# Binder notes: a DUF2147 domain-containing protein

This site mixes two kinds of chemistry in a small area. Exposed aromatic rings and prolines favour greasy, well-shaped side chains, while the surrounding strands carry several arginines and a lysine that call for negative charge. A nearby loop adds acidic residues, which would repel that same negative charge. A small helical binder has to satisfy all three at once.

The target is a DUF2147 domain-containing protein, and the sequence shown may be one domain of it. The binder is an 83-residue minibinder.

Target sequence: MHKRSWIALALAAATSAAMAQATPQGLWRTIDDETGKEKSLVRIVDNAGVFGGRIEKLLDPSKQDAKCDKCSDARKGQPVLGMTIIENVRKNADEPYWDGGTILDPNNGKSYRVRLTPKDGGKTLEVRGFIGPFYRNQTWQRVE

Starting binder sequence: MAKKKLTEEEKEKLYKKVEKLLEPKIKEVVKEVKEKGAEDNFEEYAEDDFEDVMKILRKEMGEKLFFEFMERLYEKFLELLKE

Here is the predicted structure of the unmutated complex.
Amino acid sequence: MHKRSWIALALAAATSAAMAQATPQGLWRTIDDETGKEKSLVRIVDNAGVFGGRIEKLLDPSKQDAKCDKCSDARKGQPVLGMTIIENVRKNADEPYWDGGTILDPNNGKSYRVRLTPKDGGKTLEVRGFIGPFYRNQTWQRVE
Amino acid sequence: MAKKKLTEEEKEKLYKKVEKLLEPKIKEVVKEVKEKGAEDNFEEYAEDDFEDVMKILRKEMGEKLFFEFMERLYEKFLELLKE
């Protein structure tokens, strides 16, 4: 009886430590590909295993009133600030990344299949957008 | 040295060179996609067939121009799929 109680406590502690592994959830700083300057803060939230992302802050003072004029869905003409741009991303069953969802580029109004991979102990996020049989990568920096 | 200040004429000439360089591989992948019936599932090719050349192009032209060229190449890829 006494030994079984201690084993249960040890197992609980081990499972708690394992749950501390890095995920895409957090607040991320993005970089403008053209200028190399800070572009936005994107908040990624884990809602019961489904990850979504929203532009929480725009870092360019000249872009605060930007709208997605080229979007083709309900986001058309809506403010970029506060816009949901990452949708339906889930942990891949077999790989150390999250995928199966999309990312919107508000500048061109196009959505791309996306893979999210936490790197550097969770300090960075590799954001891979697929362009058909091609892809591009961005690296986002964790703020929170 | 970054070549991110190309004129529109220079960009077009560069694109045509890249398009010609990649066309044989793009046609090869198109053929394989048609043979497998995988016309909506291209991501494995991005990481197998194109990864090495894409890494080089990304370094040579920068992310903005690279992205623009990949969008145009994807349009070419889709055209070839329809032939």
């Amino acid at each position: 009886m006494h030994k079984r109680s201690w084993i249960a406590l040890a197992l609980a502690a081990a499972t708690s430590a394992a749950m501390a592994q890095a995920t895409p959830q957090g607040l991320w700083r993005t970089i403008d590909d053209e200028t190399g300057k800070e572009k936005s803060l994107v908040r990624i939230v884990d809602n019961a295993g489904v990850f979504g992302g929203r532009i929480e802050k725009l870092l360019d003072p000249s872009k605060q009133d930007a709208k997605c004029d080229k979007c083709s869905d309900a986001r058309k003409g809506q403010p970029v600030l506060g816009m949901t741009i990452i949708e339906n991303v889930r942990k891949n069953a077999d790989e150390p990344y999250w995928d199966g969802g999309t990312i919107l580029d508000p500048n061109n109004g196009k959505s791309y299949r996306v893979r999210l991979t936490p790197k550097d102990g969770g300090k960075t996020l590799e954001v891979r957008g697929f362009i058909g049989p091609f892809y591009r990568n961005q690296t986002w920096q964790r703020v929170e | 040295m970054a070549k991110k200040k190309l004129t529109e004429e220079e960009k077009e000439k560069l694109y045509k060179k890249v398009e010609k360089l990649l066309e044989p591989k793009i046609k090869e992948v198109v053929k394989e996609v048609k043979e497998k019936g995988a016309e909506d599932n291209f991501e494995e090719y991005a990481e197998d067939d194109f990864e090495d050349v894409m890494k080089i192009l990304r370094k040579e032209m920068g992310e903005k121009l690279f992205f623009e060229f990949m969008e145009r190449l994807y349009e070419k890829f889709l055209e070839l799929l329809k032939e």

The structures are models, and the effects of the changes were judged from computed interface scores, not by experiment.

In the starting model, helices 2 and 3 of the binder supplied most of the interface. Binder residues Ala46, Phe50, Met54, Met70, Leu73 and Tyr74 gathered around the target's Phe134, with Ile26 reaching it from helix 1. Binder Glu43, Glu47 and Glu71 formed salt bridges with target Arg113, with Arg115 and Arg128, and with Lys110, respectively. Each candidate below was compared with the baseline, meaning the best design up to that point.

## Proline in place of Glu63

Glu63 sat in helix 3 of the binder, packed against the target's Asp33. The substitution swapped an acidic side chain for a compact, uncharged one.

For proline in place of Glu63, the model expected binding to rise. This candidate became the new baseline.

Pro63 still packed on Asp33. The likely gain was the removal of one negative charge facing another.

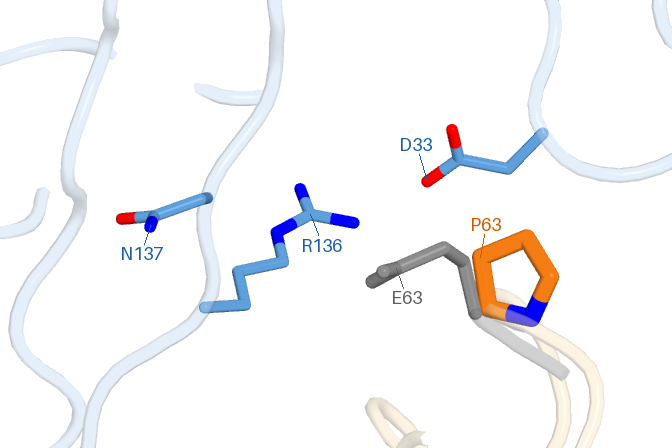
Proline in place of Glu63 on the binder, near target residues Asp33, Arg136 and Asn137; the old side chain is gray, the new one orange and the target's residues blue. Only one of the repeated predictions is pictured each time, with dashes for its possible hydrogen bonds; the text follows the consensus of the predictions, so the two can differ.

## Methionine in place of Ile26

Ile26, in helix 1, packed on the target's Phe134. Methionine is also hydrophobic, but its chain is unbranched and more flexible.

All told, the methionine variant was predicted to bind the target more weakly, and the baseline stayed as it was.

Met26 made only marginal contact with Phe134. Elsewhere, binder Met54 gained packing on Tyr135, while binder Lys64 lost its salt bridge with target Glu34. One plausible reason for the drop is that a floppy side chain costs more to hold against the ring than a branched one.

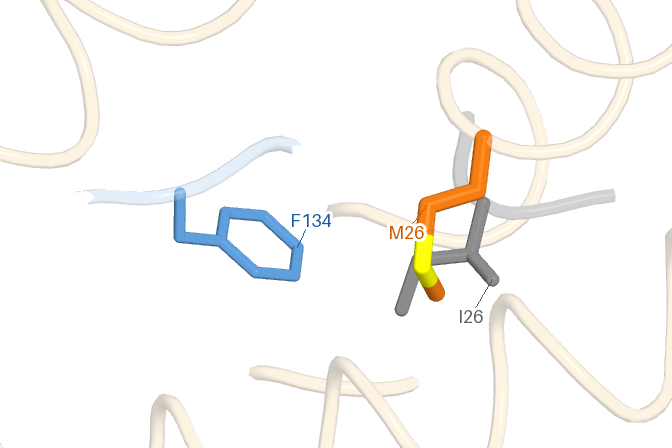
Methionine in place of Ile26, beside the target's Phe134.

## Glutamine in place of Glu60, with tyrosine in place of Phe67

This candidate carried two substitutions. Glu60, near the end of helix 2, had no steady contact with the target. Phe67, in helix 3, packed on target residues Tyr112, Ile131 and Arg136. Glutamine removed a charge at the first position, and tyrosine added a hydroxyl to the ring at the second.

Looked at glutamine at 60 with tyrosine at 67. Predicted call: reduces binding. The baseline was kept.

Gln60 still touched nothing steadily, and Tyr67 kept only its packing on Arg136. The Lys64 salt bridge with Glu34 and the packing of binder Phe66 on Arg136 were also lost. The thinner contacts around position 67 may explain the result, but the pair alone could not show which substitution was responsible.

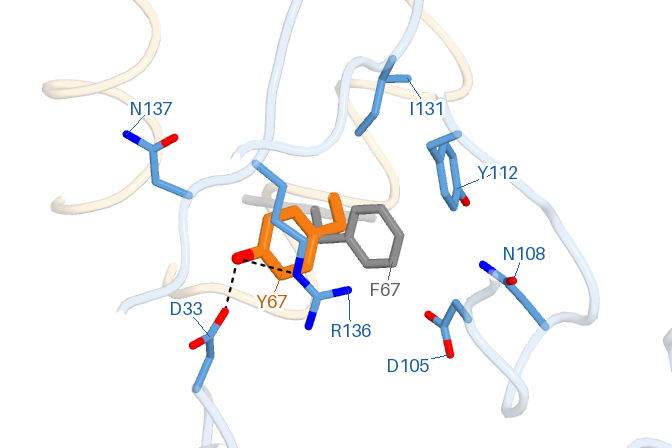
Tyrosine in place of Phe67, with target residues including Asp105, Asn108, Tyr112, Ile131 and Arg136.

## Tyrosine in place of Lys64

Lys64, in helix 3, packed on the target's Glu34 and formed a salt bridge with it. Tyrosine offered a large aromatic ring but no positive charge.

For tyrosine in place of Lys64, the model expected binding to fall sharply, so the baseline did not change.

Tyr64 had no steady contact with the target, and the whole binder shifted in its modelled pose. Binder Glu43 and Ala46 lost their packing on target Phe130. The probable cause is the loss of the positive charge that had paired with Glu34.

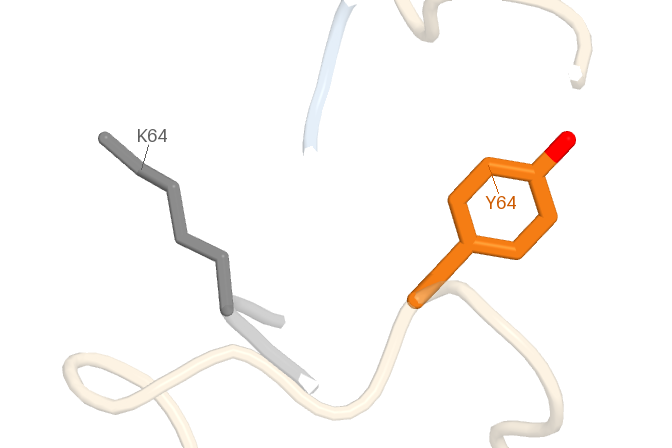
Tyrosine in place of Lys64, with the old binder laid onto the new pose; no target residue is close enough to be drawn.

## Tyrosine in place of Phe67, alone

Here the position 67 substitution was made without the change at Glu60. Phe67 again started with packing on target Tyr112, Ile131 and Arg136.

All told, the tyrosine variant was predicted to bind the target more weakly, and it was not carried forward.

Tyr67 kept its contact with Arg136 but lost those with Tyr112 and Ile131. Binder Glu47 lost packing on Phe130 and Tyr135, and the Lys64 salt bridge disappeared. The added hydroxyl probably suited this hydrophobic contact poorly. The drop appeared without any change at Glu60.

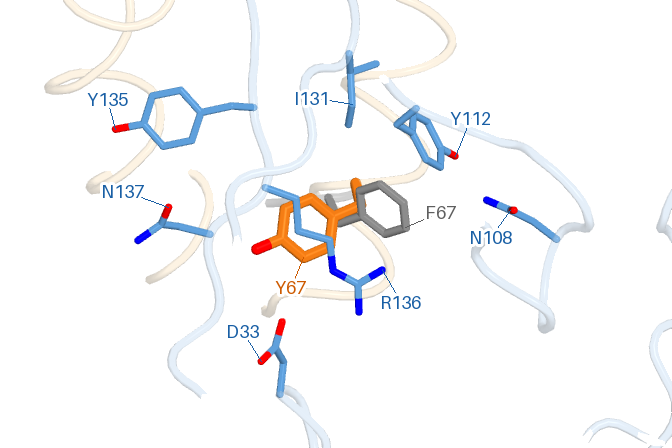
Tyrosine in place of Phe67 alone, with target residues including Tyr112, Ile131, Tyr135 and Arg136.

## Phenylalanine in place of Tyr15, with methionine in place of Ile26

Both positions lie in helix 1. Tyr15 had no steady contact with the target, while Ile26 packed on Phe134. The first substitution removed a hydroxyl, and the second repeated the methionine seen earlier.

Looked at phenylalanine at 15 with methionine at 26. Predicted call: reduces binding, and by a wide margin. The baseline stood.

Neither new side chain held a steady contact with the target. Binder Phe42 lost its packing on Gly132 and Pro133, while binder Arg58 gained a salt bridge with Asp33. Methionine at 26 had already been predicted to weaken binding alone, so it probably contributed. Phe15 was never tested separately, and its share is unknown.

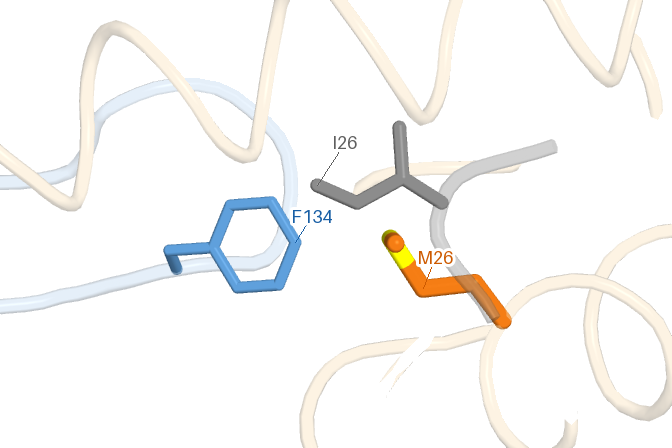
Methionine in place of Ile26, from the candidate that also changed Tyr15, beside the target's Phe134.

## Tyrosine in place of both Lys64 and Phe67

This candidate combined two helix 3 substitutions. Lys64 brought packing and a salt bridge to target Glu34, and Phe67 brought packing on Tyr112, Ile131 and Arg136.

For tyrosine at both positions, the model expected binding to fall steeply. The baseline remained in place.

Tyr67 kept all three of its packing contacts this time, but Tyr64 again made no steady contact. Binder Ile26 also lost its hold on Phe134. Losing the lysine's charge is the likelier main cause, since that substitution alone had produced a similarly large predicted drop.

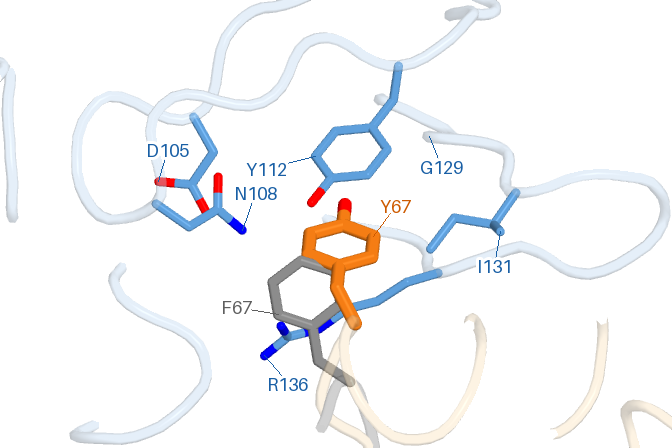
Tyrosine in place of Phe67, from the candidate that also changed Lys64, with target residues including Asp105, Asn108, Tyr112, Ile131 and Arg136.

## Tyrosine in place of Lys3, with methionine in place of Phe42

Lys3, in the loop at the binder's start, touched nothing on the target. Phe42, at the beginning of helix 2, packed on the target's Gly132 and Pro133. The second substitution exchanged a rigid ring for a flexible hydrophobic chain.

All told, the double variant was predicted to bind the target more strongly, and it became the new baseline.

Met42 kept the packing on Gly132 and Pro133, while Tyr3 still had no steady contact. Binder Ala46 and Met54 both gained packing on Tyr135. Methionine's flexibility may have eased the fit in helix 2, but the two substitutions were never separated, so neither can claim the gain.

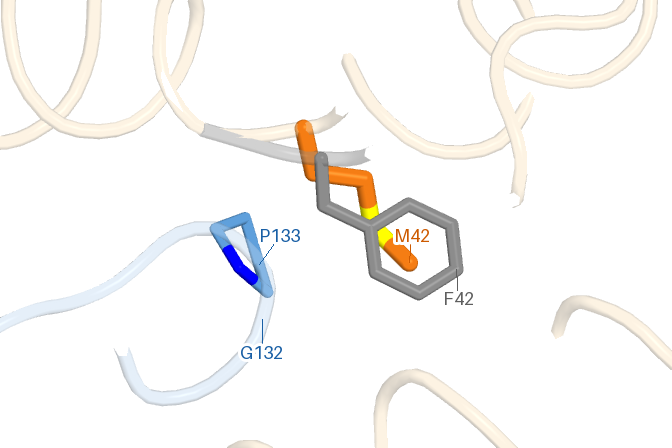
Methionine in place of Phe42, beside the target's Gly132 and Pro133.

## Aspartate in place of Glu51, with tyrosine in place of Phe67

From here on, the baseline carried Pro63, Tyr3 and Met42. Glu51, in helix 2, hydrogen-bonded to the target's Tyr135 and packed on it. Phe67 still packed on Tyr112, Ile131 and Arg136. Aspartate kept the acid but shortened its side chain.

Looked at aspartate at 51 with tyrosine at 67. Predicted call: does nothing much to binding. The baseline was retained.

Asp51 kept both its hydrogen bond and its packing. Tyr67 kept all its packing and added hydrogen bonds to target Asp105, Asn108 and Tyr112. Ala46 lost its packing on Tyr135. The new polar contacts may have been offset by the cost of burying a hydroxyl.

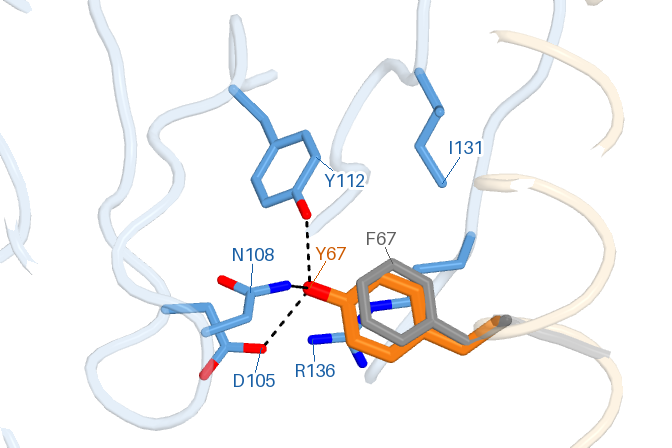
Tyrosine in place of Phe67, from the candidate that also changed Glu51, with target residues Asp105, Asn108, Tyr112, Ile131 and Arg136.

## Tyrosine in place of Phe67, on the newer baseline

The position 67 substitution was then tested alone in the newer background, where Phe67 had the same three packing partners.

For tyrosine in place of Phe67, the model expected binding to hold about level. The baseline was not replaced.

Tyr67 again kept the packing and gained hydrogen bonds to Asp105, Asn108 and Tyr112, while the Lys64 salt bridge with Glu34 was lost. A gain in one place and a loss in another would fit a level result. In the earlier background, tyrosine had lost packing and gained no such bonds.

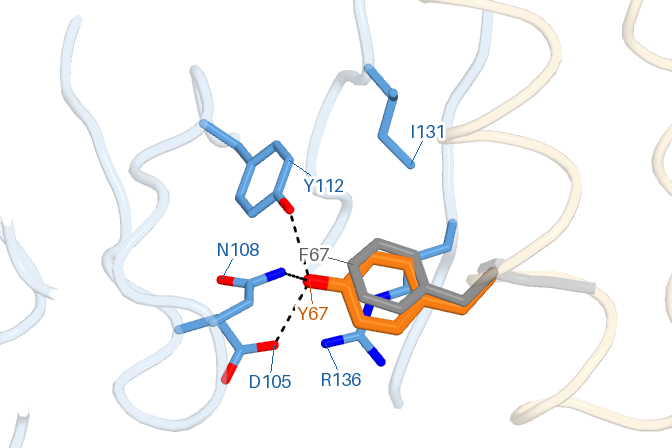
Tyrosine in place of Phe67 on the newer baseline, with target residues Asp105, Asn108, Tyr112, Ile131 and Arg136.

## Tyrosine in place of Lys64, on the newer baseline

Lys64 still packed on target Glu34 and formed a salt bridge with it, so this candidate again replaced a charge with a ring.

All told, the tyrosine variant was predicted to bind the target far more weakly, leaving the baseline unchanged.

Tyr64 found no steady contact, and Glu51 lost its hydrogen bond to Tyr135. As before, the missing positive charge opposite Glu34 is the simplest explanation.

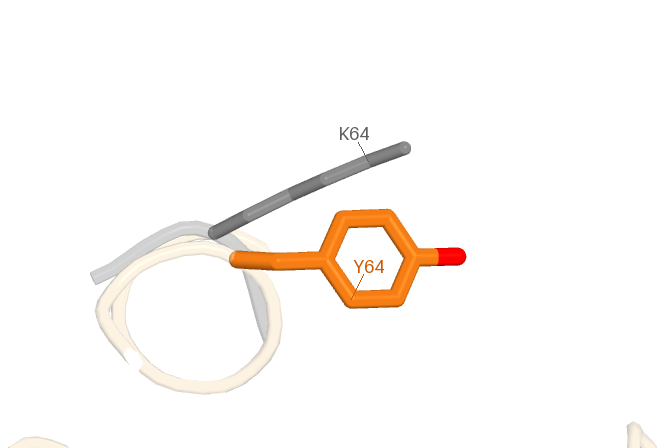
Tyrosine in place of Lys64 on the newer baseline, with the old binder laid onto the new pose; no target residue is close enough to be drawn.

## Leucine in place of Phe67, with tyrosine in place of Phe77

Both residues were in helix 3. Phe67 packed on Tyr112, Ile131 and Arg136, and Phe77 packed on Pro133. Leucine kept the hydrophobic character at 67 but gave up the ring.

Looked at leucine at 67 with tyrosine at 77. Predicted call: reduces binding. The baseline carried on.

Leu67 touched only Arg136, while Tyr77 kept its packing on Pro133. The backbone hydrogen bond from binder Asp40 to target Arg113 was lost, as was the Lys64 salt bridge. The smaller, non-aromatic leucine probably covered less of the surface, though neither substitution was tested alone.

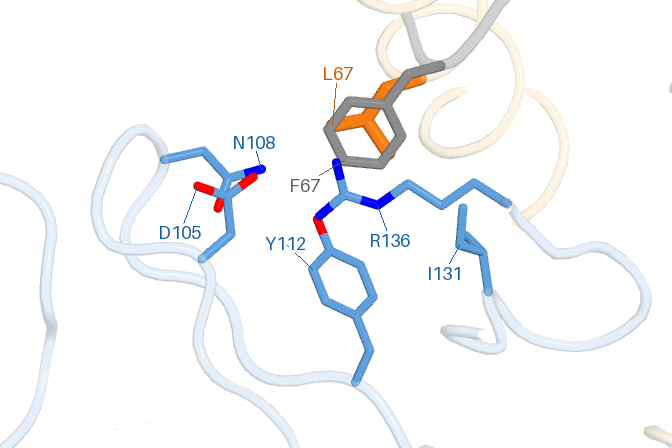
Leucine in place of Phe67, with target residues Asp105, Asn108, Tyr112, Ile131 and Arg136.

## Aspartate in place of Glu51, alone

This candidate isolated the helix 2 substitution. Glu51 had both a hydrogen bond to Tyr135 and packing against it.

For aspartate in place of Glu51, the model expected binding to hold about steady. The baseline was left alone.

Asp51 kept the hydrogen bond but lost the packing, and Ala46 lost its contact with Tyr135 as well. The retained acid probably preserved most of what mattered here.

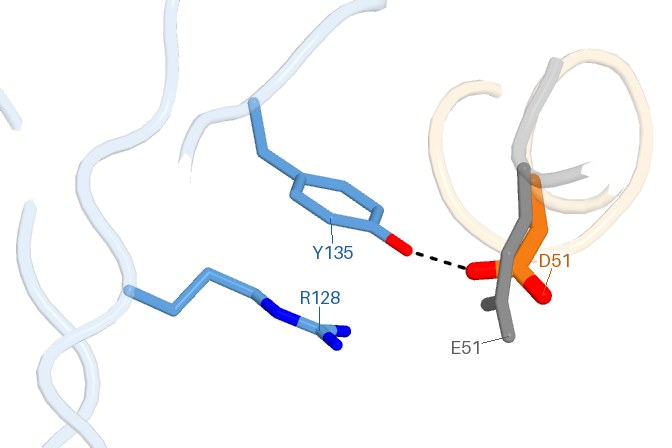
Aspartate in place of Glu51, near the target's Arg128 and Tyr135.

## Lysine in place of Tyr45

Tyr45, in helix 2, only grazed the target's Pro133. The substitution put a flexible, positively charged chain where an aromatic ring had been.

All told, the lysine variant was predicted to bind the target much more weakly, and the baseline was kept.

Lys45 made no steady contact. Binder Asp40 lost its backbone hydrogen bond to Arg113, Lys64 lost its salt bridge, and Tyr74 lost packing on Phe134. Binder Glu43 also ended up close to target Asp99, a like charge. The slight contact made by Tyr45 does not by itself explain so large a drop.

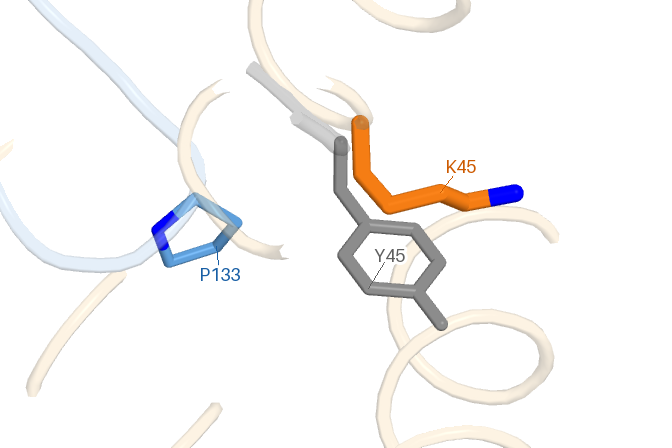
Lysine in place of Tyr45, near the target's Pro133.

## Methionine in place of Ile26, with tyrosine in place of Phe67

Ile26 packed on Phe134 from helix 1, and Phe67 packed on Tyr112, Ile131 and Arg136 from helix 3. Both substitutions had been seen before, but not together.

Looked at methionine at 26 with tyrosine at 67. Predicted call: reduces binding. The baseline held its place.

Met26 kept its packing on Phe134 this time. Tyr67 gained hydrogen bonds to Asp105, Asn108 and Tyr112 but lost its packing on Tyr112. Tyrosine alone had been about neutral in this background, so the flexible methionine is the likelier source of the drop, though an effect of the combination cannot be excluded.

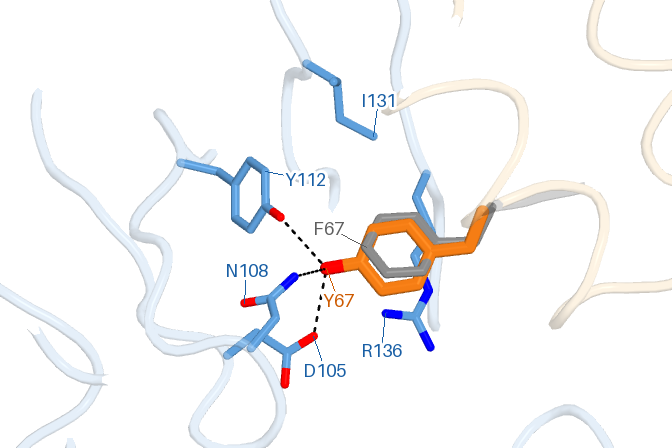
Tyrosine in place of Phe67, from the candidate that also changed Ile26, with target residues Asp105, Asn108, Tyr112, Ile131 and Arg136.

## Aspartate in place of Glu71

Glu71, in helix 3, formed a salt bridge with the target's Lys110, and it hydrogen-bonded to and packed on Tyr112. Aspartate kept the charge on a shorter side chain.

For aspartate in place of Glu71, the model expected binding to fall. The baseline stayed put.

Asp71 kept every one of those contacts, while Phe66 lost its packing on Arg136. The shorter chain may have pulled the helix into a less favourable fit, but the contacts give no firm explanation.

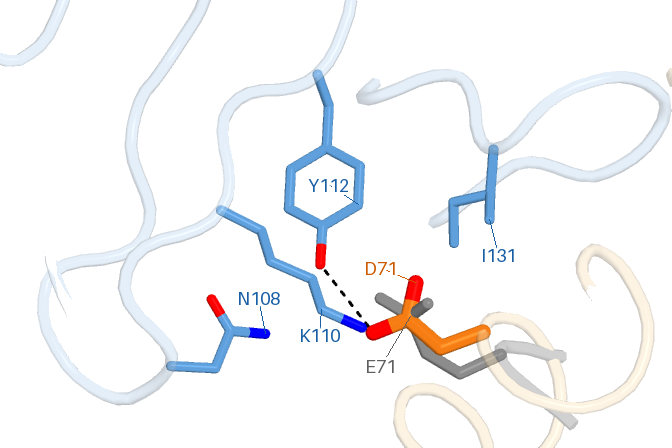
Aspartate in place of Glu71, with target residues Asn108, Lys110, Tyr112 and Ile131.

## The best design

The overall best was the candidate with tyrosine at 3 and methionine at 42, built on the earlier proline at 63. It was predicted to bind better than the starting design, with a confident modelled interface.

Final binder sequence: MAYKKLTEEEKEKLYKKVEKLLEPKIKEVVKEVKEKGAEDNMEEYAEDDFEDVMKILRKEMGPKLFFEFMERLYEKFLELLKE

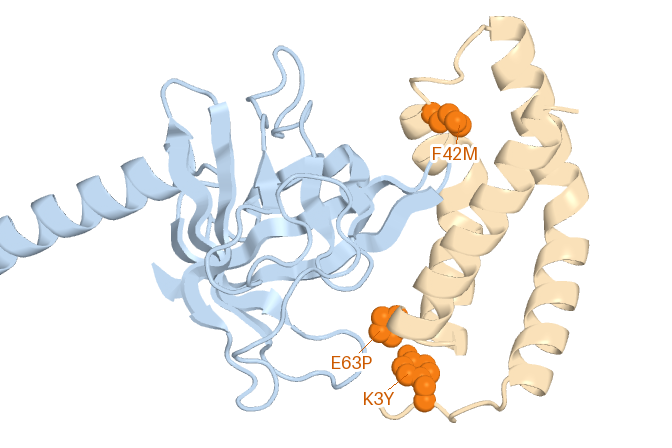
The whole final complex, with the target in pale blue, the binder in pale orange and the side chains that differ from the start as orange spheres.

## What this target wants from a binder

The predictions favoured a greasy core flanked by well-placed charges. Around the target's Phe134 and Pro133, they favoured hydrophobic side chains from helices 2 and 3, supported by a branched isoleucine at 26. Every candidate with methionine there was predicted to be weaker, although two of the three carried a second change. At 42, methionine was accepted alongside tyrosine at 3.

Position 67 favoured an aromatic ring. Phenylalanine was the safer choice, and tyrosine was about neutral only in the newer background. Leucine looked poor, but it was tested only alongside a change at 77.

Charge had to match its surroundings. Lysine at 64, facing Glu34, was the clearest requirement: tyrosine there brought a large predicted loss every time. Glutamate at 71, facing Lys110, was favoured over aspartate, whereas position 51 tolerated either acid. Glu43 and Glu47 faced the target's arginines and were never varied, so their value is inferred from contacts alone.

The predictions also favoured avoiding negative charge at 63, beside Asp33, where proline did better, and avoiding lysine at 45, even though the tyrosine there hardly touched the target.